The target is the probable peroxisomal protein POX18 from Pfiesteria piscicida.

Target sequence: MSKAIFDQIEAAVKAKGAELVKMGGAVFQLNVGNDKLCIDLKNGSGSTKHGDGDKPDVTLTMKEEDFVAMAAGKLDGMQAFMGGKLKIAGNMMLAQKLGPILESAR

Starting binder sequence: DSEEEEREAYKQFVFILKSAKKLAKKKGFSKKEVKKLFRVIYKAFKGEPVDKKDIPKEFMTEGFIEYLKSLSPHFKISEKEFEDLFEKIYN

Folding the sequences together gives this model.
Amino acid sequence: MSKAIFDQIEAAVKAKGAELVKMGGAVFQLNVGNDKLCIDLKNGSGSTKHGDGDKPDVTLTMKEEDFVAMAAGKLDGMQAFMGGKLKIAGNMMLAQKLGPILESAR
Amino acid sequence: DSEEEEREAYKQFVFILKSAKKLAKKKGFSKKEVKKLFRVIYKAFKGEPVDKKDIPKEFMTEGFIEYLKSLSPHFKISEKEFEDLFEKIYN
């Protein structure tokens, strides 16, 4: 399930990277279960990389089921963070931008 | 460390408080209960012991408490300043 969402993000960055760079302006490290995706929306017209990225501005860690729920709009990000379903390292203000980016990738 | 780091940490703290108020009000918390929650957040920020039985489980997980504590090296806020901030955010 998370692979399908990662594929959508990768496709969206490939197709709309410049627009997404204007929205995000950051390097996001996404750790979902055992899967990792680095989403660079800070440099160039954007890119993605499987695994660990270099010097992410914010790292988000969560279980696959919670990630799927958040991507579907069924789980609020701040509620997930306060409730322990989402772990954030780095700038939380940047983390809140990922929601619109995921929505745009649909 | 720097003025920029202080400002960013403070903004994150305020954002956390606003988000906590919004969620608490959605769950039916009174102003008095939100004020209690804010005081617990303030204790966690300062690194003081927090009695988890006095707050809903949804708000004070280990990860959230640790994140709040991680902001404290970057700025200081007195109890008076925090109380003023609560009134500003709540109203």

Every structure and binding outcome here is a computed prediction, and none has been measured in an experiment.

## Mutant 1: L23I and T61S

Q: Could L23I with T61S give the binder a tighter hold on the target?

A: Yes, a tighter hold is predicted, and this mutant becomes the parent, the design on which further substitutions are made. In binder helix 1, I23 rests against target Q79 as L23 did. In the binder's loop, T61 lay against target G83 and G84, whereas S61 touches M82 and G83 and hydrogen-bonds to the backbones of F81 and M82. Losing a methyl group may let the loop settle closer, though either substitution could be responsible. The gain comes despite helix 1 losing contacts with target N91 and M92.

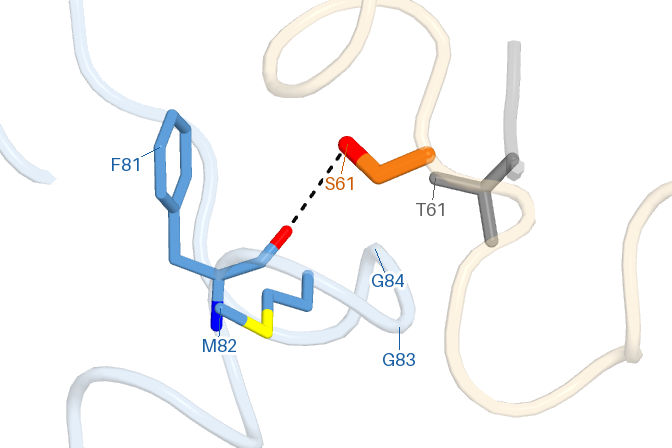
T61S beside target F81, M82, G83 and G84, with the old side chain gray, the new one orange and target residues blue. These views use one predicted model apiece and draw its polar contacts as dashes; the text counts only contacts that most of the models share.

## Mutant 2: Y67F

Q: Would you expect Y67F to destabilise the binder–target complex?

A: No, predicted stability stays about the same, and the parent keeps Y67. Either ring, projecting from binder helix 3, lies against target F81 and M92. This suggests that the hydrophobic ring matters more here than tyrosine's hydroxyl.

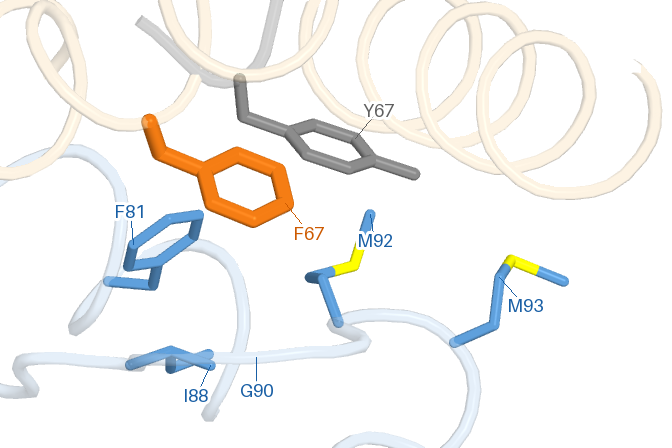
Y67F with target F81, I88, G90, M92 and M93.

## Mutant 3: S61I

Q: Does S61I help or hurt?

A: It hurts predicted binding, so S61 stays. Serine hydrogen-bonds to the target backbone at F81 and M82, while the mutant cannot be placed reliably on the target. A branched, hydrophobic side chain may crowd this close approach.

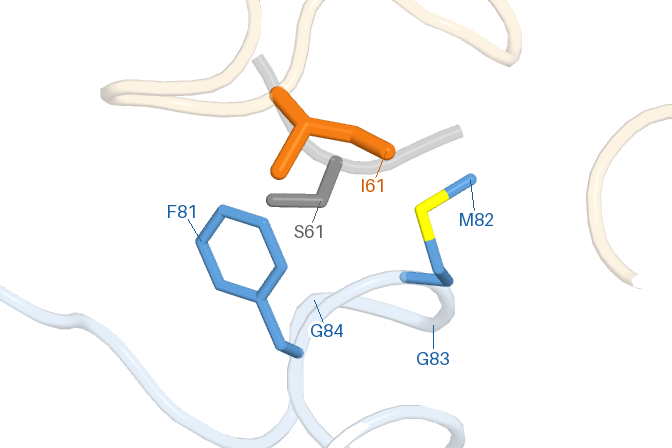
S61I next to target residues F81 to G84.

## Mutant 4: S61M

Q: Would swapping the parent for the S61M mutant improve our hit?

A: No, it is a large predicted setback, and the parent stands. The snug fit of binder S61 against target M82 and G83 gives way to an uncertain binding arrangement. Methionine is flexible and unbranched, so bulk or lost polarity seems a likelier problem here than branching alone.

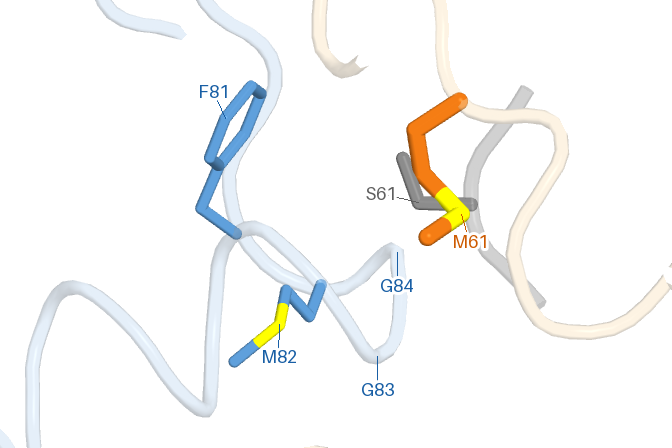
S61M alongside target F81, M82, G83 and G84.

## Mutant 5: E8D, S61Y and G63V

Q: With E8D, S61Y and G63V, does the binder still hold on as well as before?

A: No, it is predicted to hold far less well, and all three are dropped. In the parent, binder E8 in helix 1 only grazes target M93, G63 in helix 3 grazes target F81, and S61 bonds to the target backbone. The mutant has no dependable placement. Added bulk at 61 and 63 may obstruct the fit, but the effects cannot be separated.

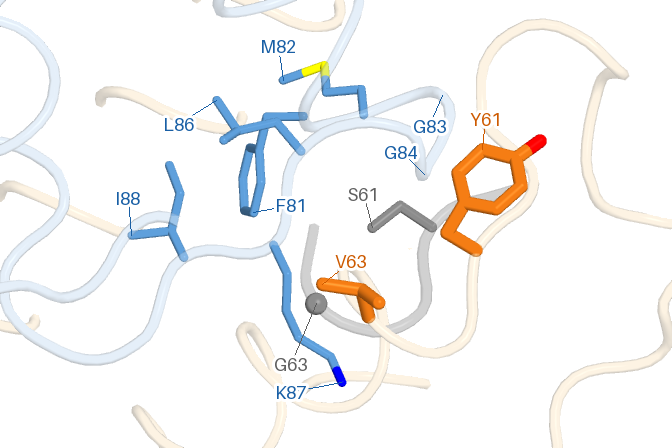
S61Y and G63V with target F81 to G84, L86, K87 and I88.

## Mutant 6: F15L

Q: Could F15L tighten the binder's hold?

A: No, the modelled hold stays similar, and F15 is retained. Its ring, in binder helix 1, leans on target M78, while the smaller leucine only brushes target Q96. That ring contact appears dispensable in this parent.

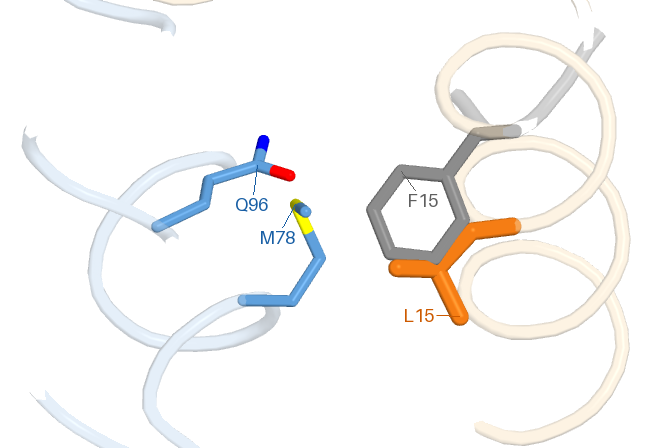
F15L with target M78 and Q96.

## Mutant 7: I23A and F64L

Q: Would you expect I23A with F64L to destabilise the complex?

A: Yes, the complex is predicted to be less stable, so neither is kept. Binder I23 meets target Q79, and F64, in binder helix 3, sits against target F81 and M82. Both substitutions shrink hydrophobic side chains and may leave gaps. The mutant's position on the target is uncertain, however, and neither can be singled out.

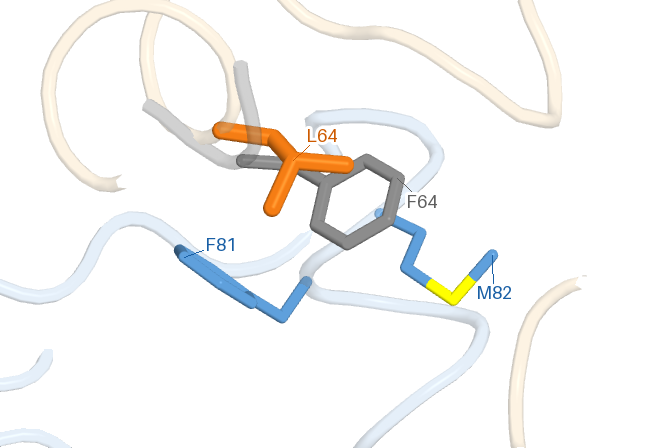
F64L beside target F81 and M82.

## Mutant 8: G63N

Q: Does G63N help or hurt?

A: It helps predicted binding, and N63 joins the parent. Glycine, with no side chain, scarcely reached target F81. Asparagine extends from binder helix 3 to lie against target K87 and hydrogen-bond to the backbone of I88. A polar amide plausibly suits this target strand, where the backbone offers a bonding partner.

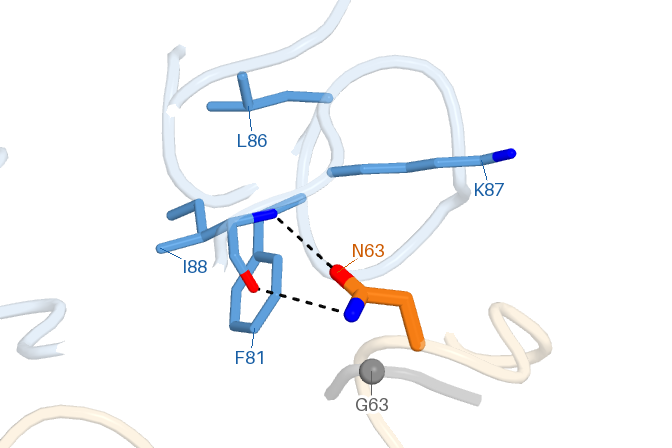
G63N with target F81, L86, K87 and I88.

## Mutant 9: S61Y

Q: Would replacing the parent with the S61Y mutant improve our hit?

A: No, the prediction is a setback, and S61 remains. Tyrosine reaches target G84 and K87 and hydrogen-bonds to the latter. It gives up serine's contacts with target M82 and G83, including the backbone-to-backbone bond to M82. The new interactions apparently fail to repay that loss.

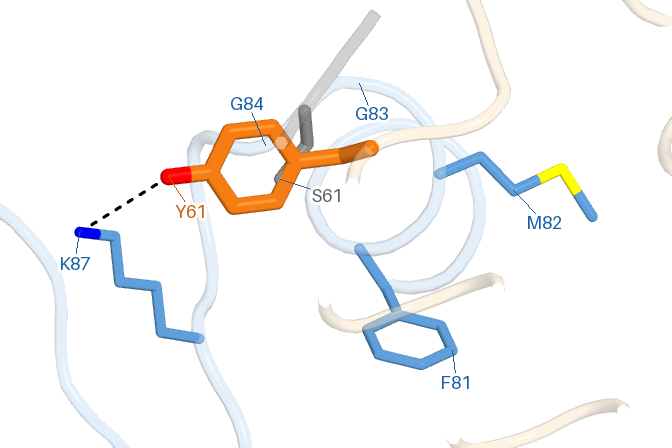
S61Y near target F81 to G84 and K87.

## Mutant 10: M60R

Q: Does the M60R mutant hold onto the target as well as its parent?

A: Yes, and it is predicted to hold even better, so R60 is carried forward. Both residues make the same backbone-to-backbone hydrogen bond from the binder's loop to target M82, so the contacts do not explain the gain. A charged side chain may simply suit this spot better if it faces water.

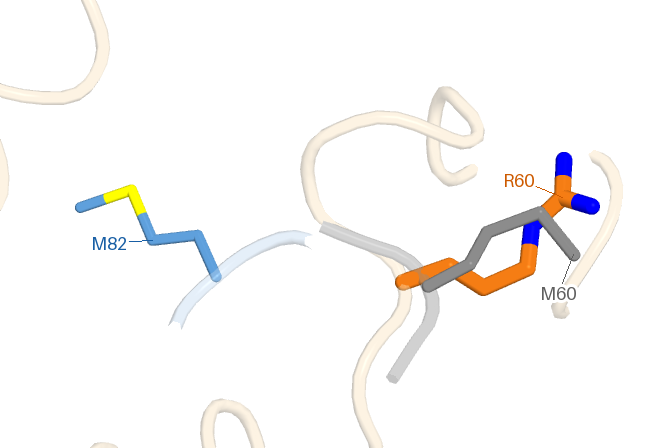
M60R beside target M82.

## Mutant 11: N63G

Q: Could N63G give the binder a firmer grip?

A: No, a looser grip is predicted, and N63 stays. In this parent it touches target F81 and hydrogen-bonds to the backbone of I88, whereas glycine only skims target F81 and M92. The reversal supports the idea that reaching the target strand is worthwhile.

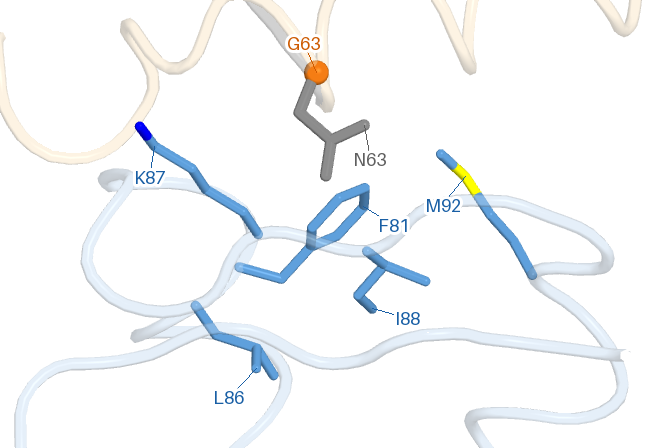
N63G with target F81, L86, K87, I88 and M92.

## Mutant 12: D1S, I77V and E83D

Q: Would you expect D1S, I77V and E83D together to destabilise the complex?

A: No, the modelled complex is stabilised, and all three enter the parent. Binder positions 1 and 77 lie in loops, and 83 is in helix 4. None has a lasting contact with the target before or after, so the contacts reveal neither the reason nor the substitution responsible.

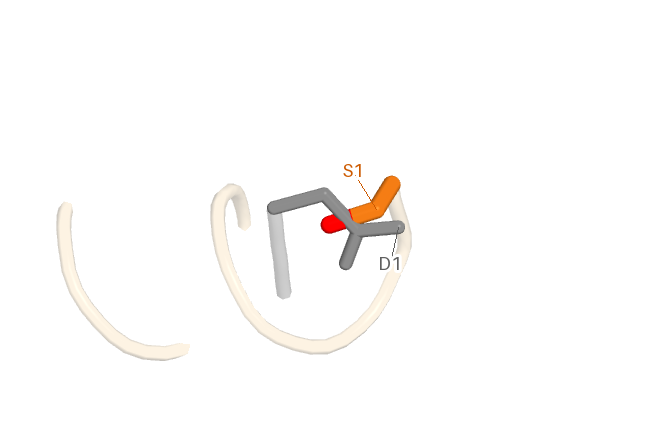
D1S, with no target residue close enough to draw.

## Mutant 13: I41L

Q: Does I41L help or hurt?

A: Neither, by prediction, and the parent keeps I41. This position in binder helix 2 makes no consistent target contact with either residue, and the two are alike in size and hydrophobicity.

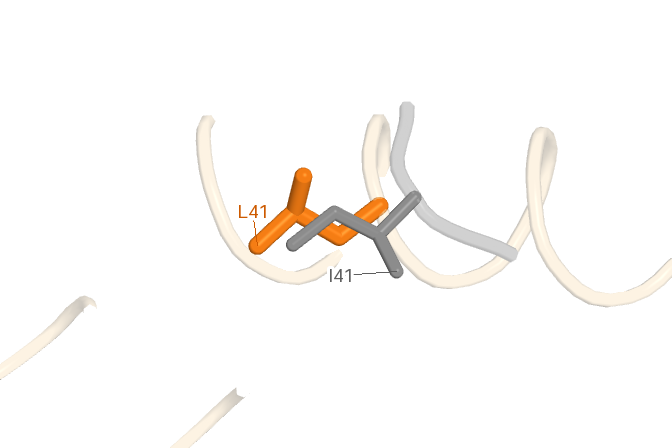
I41L, with no target residue near enough to show.

## Mutant 14: F15L and F64E

Q: Would trading the parent for a mutant with F15L and F64E improve our hit?

A: No, a large setback is predicted, and both are discarded. In the parent, binder F15 contacts target M78 and Q96, and binder F64 contacts target F81 and M82. No trustworthy arrangement emerges for the mutant. Since F15L alone changed little in an earlier parent, suspicion falls on F64E, which would put a charge against hydrophobic side chains, though it is not tested alone.

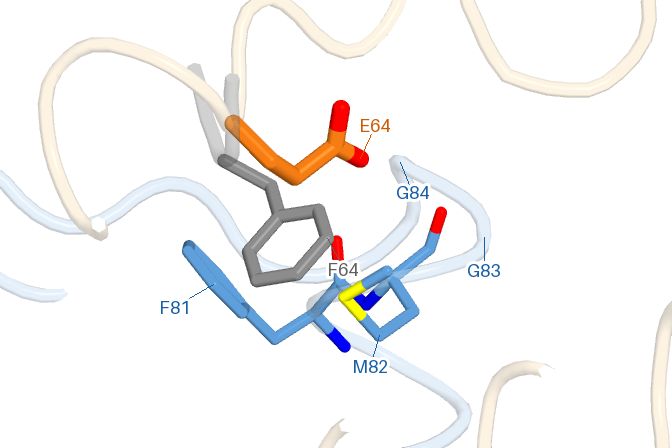
F64E next to target F81, M82, G83 and G84.

## Mutant 15: R60Q and S61G

Q: Does the binder hold on just as well with R60Q and S61G?

A: No, its computed hold is weaker, and the parent is unchanged. Both binder loop positions keep their backbone bonds to target M82, but G61 lacks serine's contact with target G83. Glycine may also loosen the loop, or the loss of arginine's charge may matter. This pair cannot tell us which.

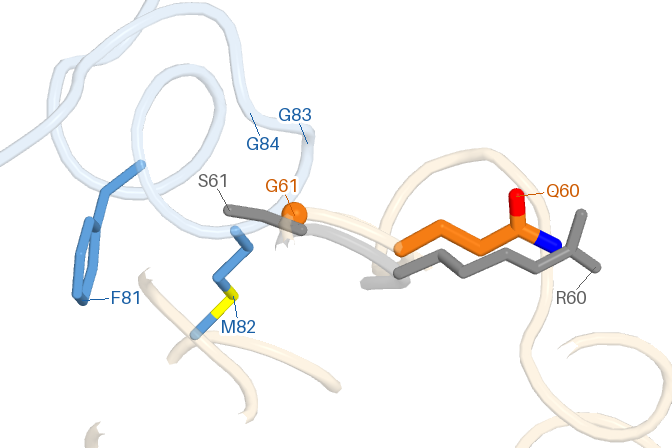
R60Q and S61G with target residues F81 to G84.

## Mutant 16: R39K

Q: Could R39K strengthen the hold on the target?

A: No, the predicted hold is much the same, so R39 stays. The substitution preserves a positive charge in binder helix 2, where neither residue steadily engages the target.

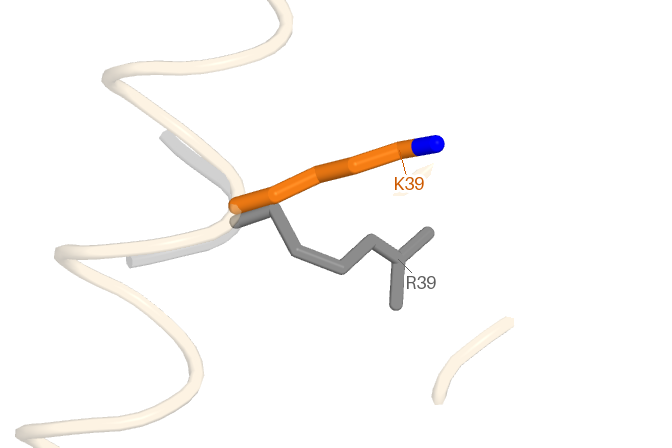
R39K, with no target residue within drawing range.

## Mutant 17: S70N

Q: Would you expect S70N to make the complex less stable?

A: No, it is predicted to be more stable, and N70 is kept. Neither residue at this site in binder helix 3 maintains a target contact. Elsewhere, binder F15 gains contacts with target M92 and M93, binder I16 meets target M92, and binder Q12 loses a hydrogen bond to target Q96. The benefit may be indirect, through better seating of helix 1 on these methionines.

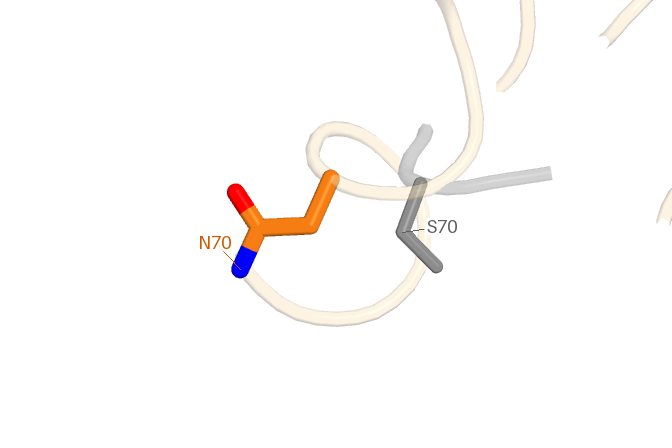
S70N, with no target residue close enough to appear.

## The final design

Mutant 17 is the best overall, and is predicted to bind far better than the starting design. It carries D1S, L23I, M60R, T61S, G63N, S70N, I77V and E83D.

Final binder sequence: SSEEEEREAYKQFVFILKSAKKIAKKKGFSKKEVKKLFRVIYKAFKGEPVDKKDIPKEFRSENFIEYLKNLSPHFKVSEKEFDDLFEKIYN

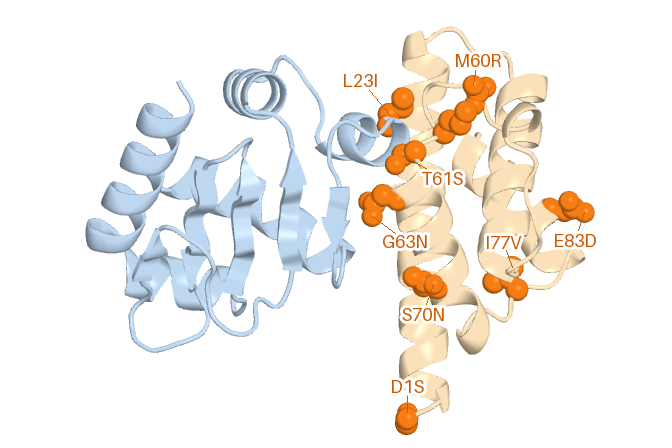
The whole final complex, with the target pale blue, the binder pale orange and side chains that differ from the start as orange spheres.

## What this target wants from a binder

The predictions favor hydrophobic cover for the target's F81 and nearby methionines. Binder F64 meets target F81 and M82, binder Y67 meets target F81 and M92, and binder A20 and F59 also touch M82. From binder helix 1, F15, I16, S19 and I23 together cover target M78, Q79, M92, M93 and Q96. Phenylalanine is the best-supported choice at 64, while 67 accepts tyrosine or phenylalanine and 15 tolerates leucine, at least in an earlier parent.

They also favor hydrogen bonds to the target's backbone. The main chain of binder E58, R60 and S61 pairs with target M82 and G83. Small, polar serine fares best at 61, arginine is preferred to methionine at 60, and asparagine at 63 reaches target I88 where glycine does not. Substitutions outside the interface can help too, for less clear reasons.

The predictions argue against bulky residues at binder position 61 and glycine at 63. They also caution against shrinking F64 or giving it a charge, although that evidence comes only from paired substitutions.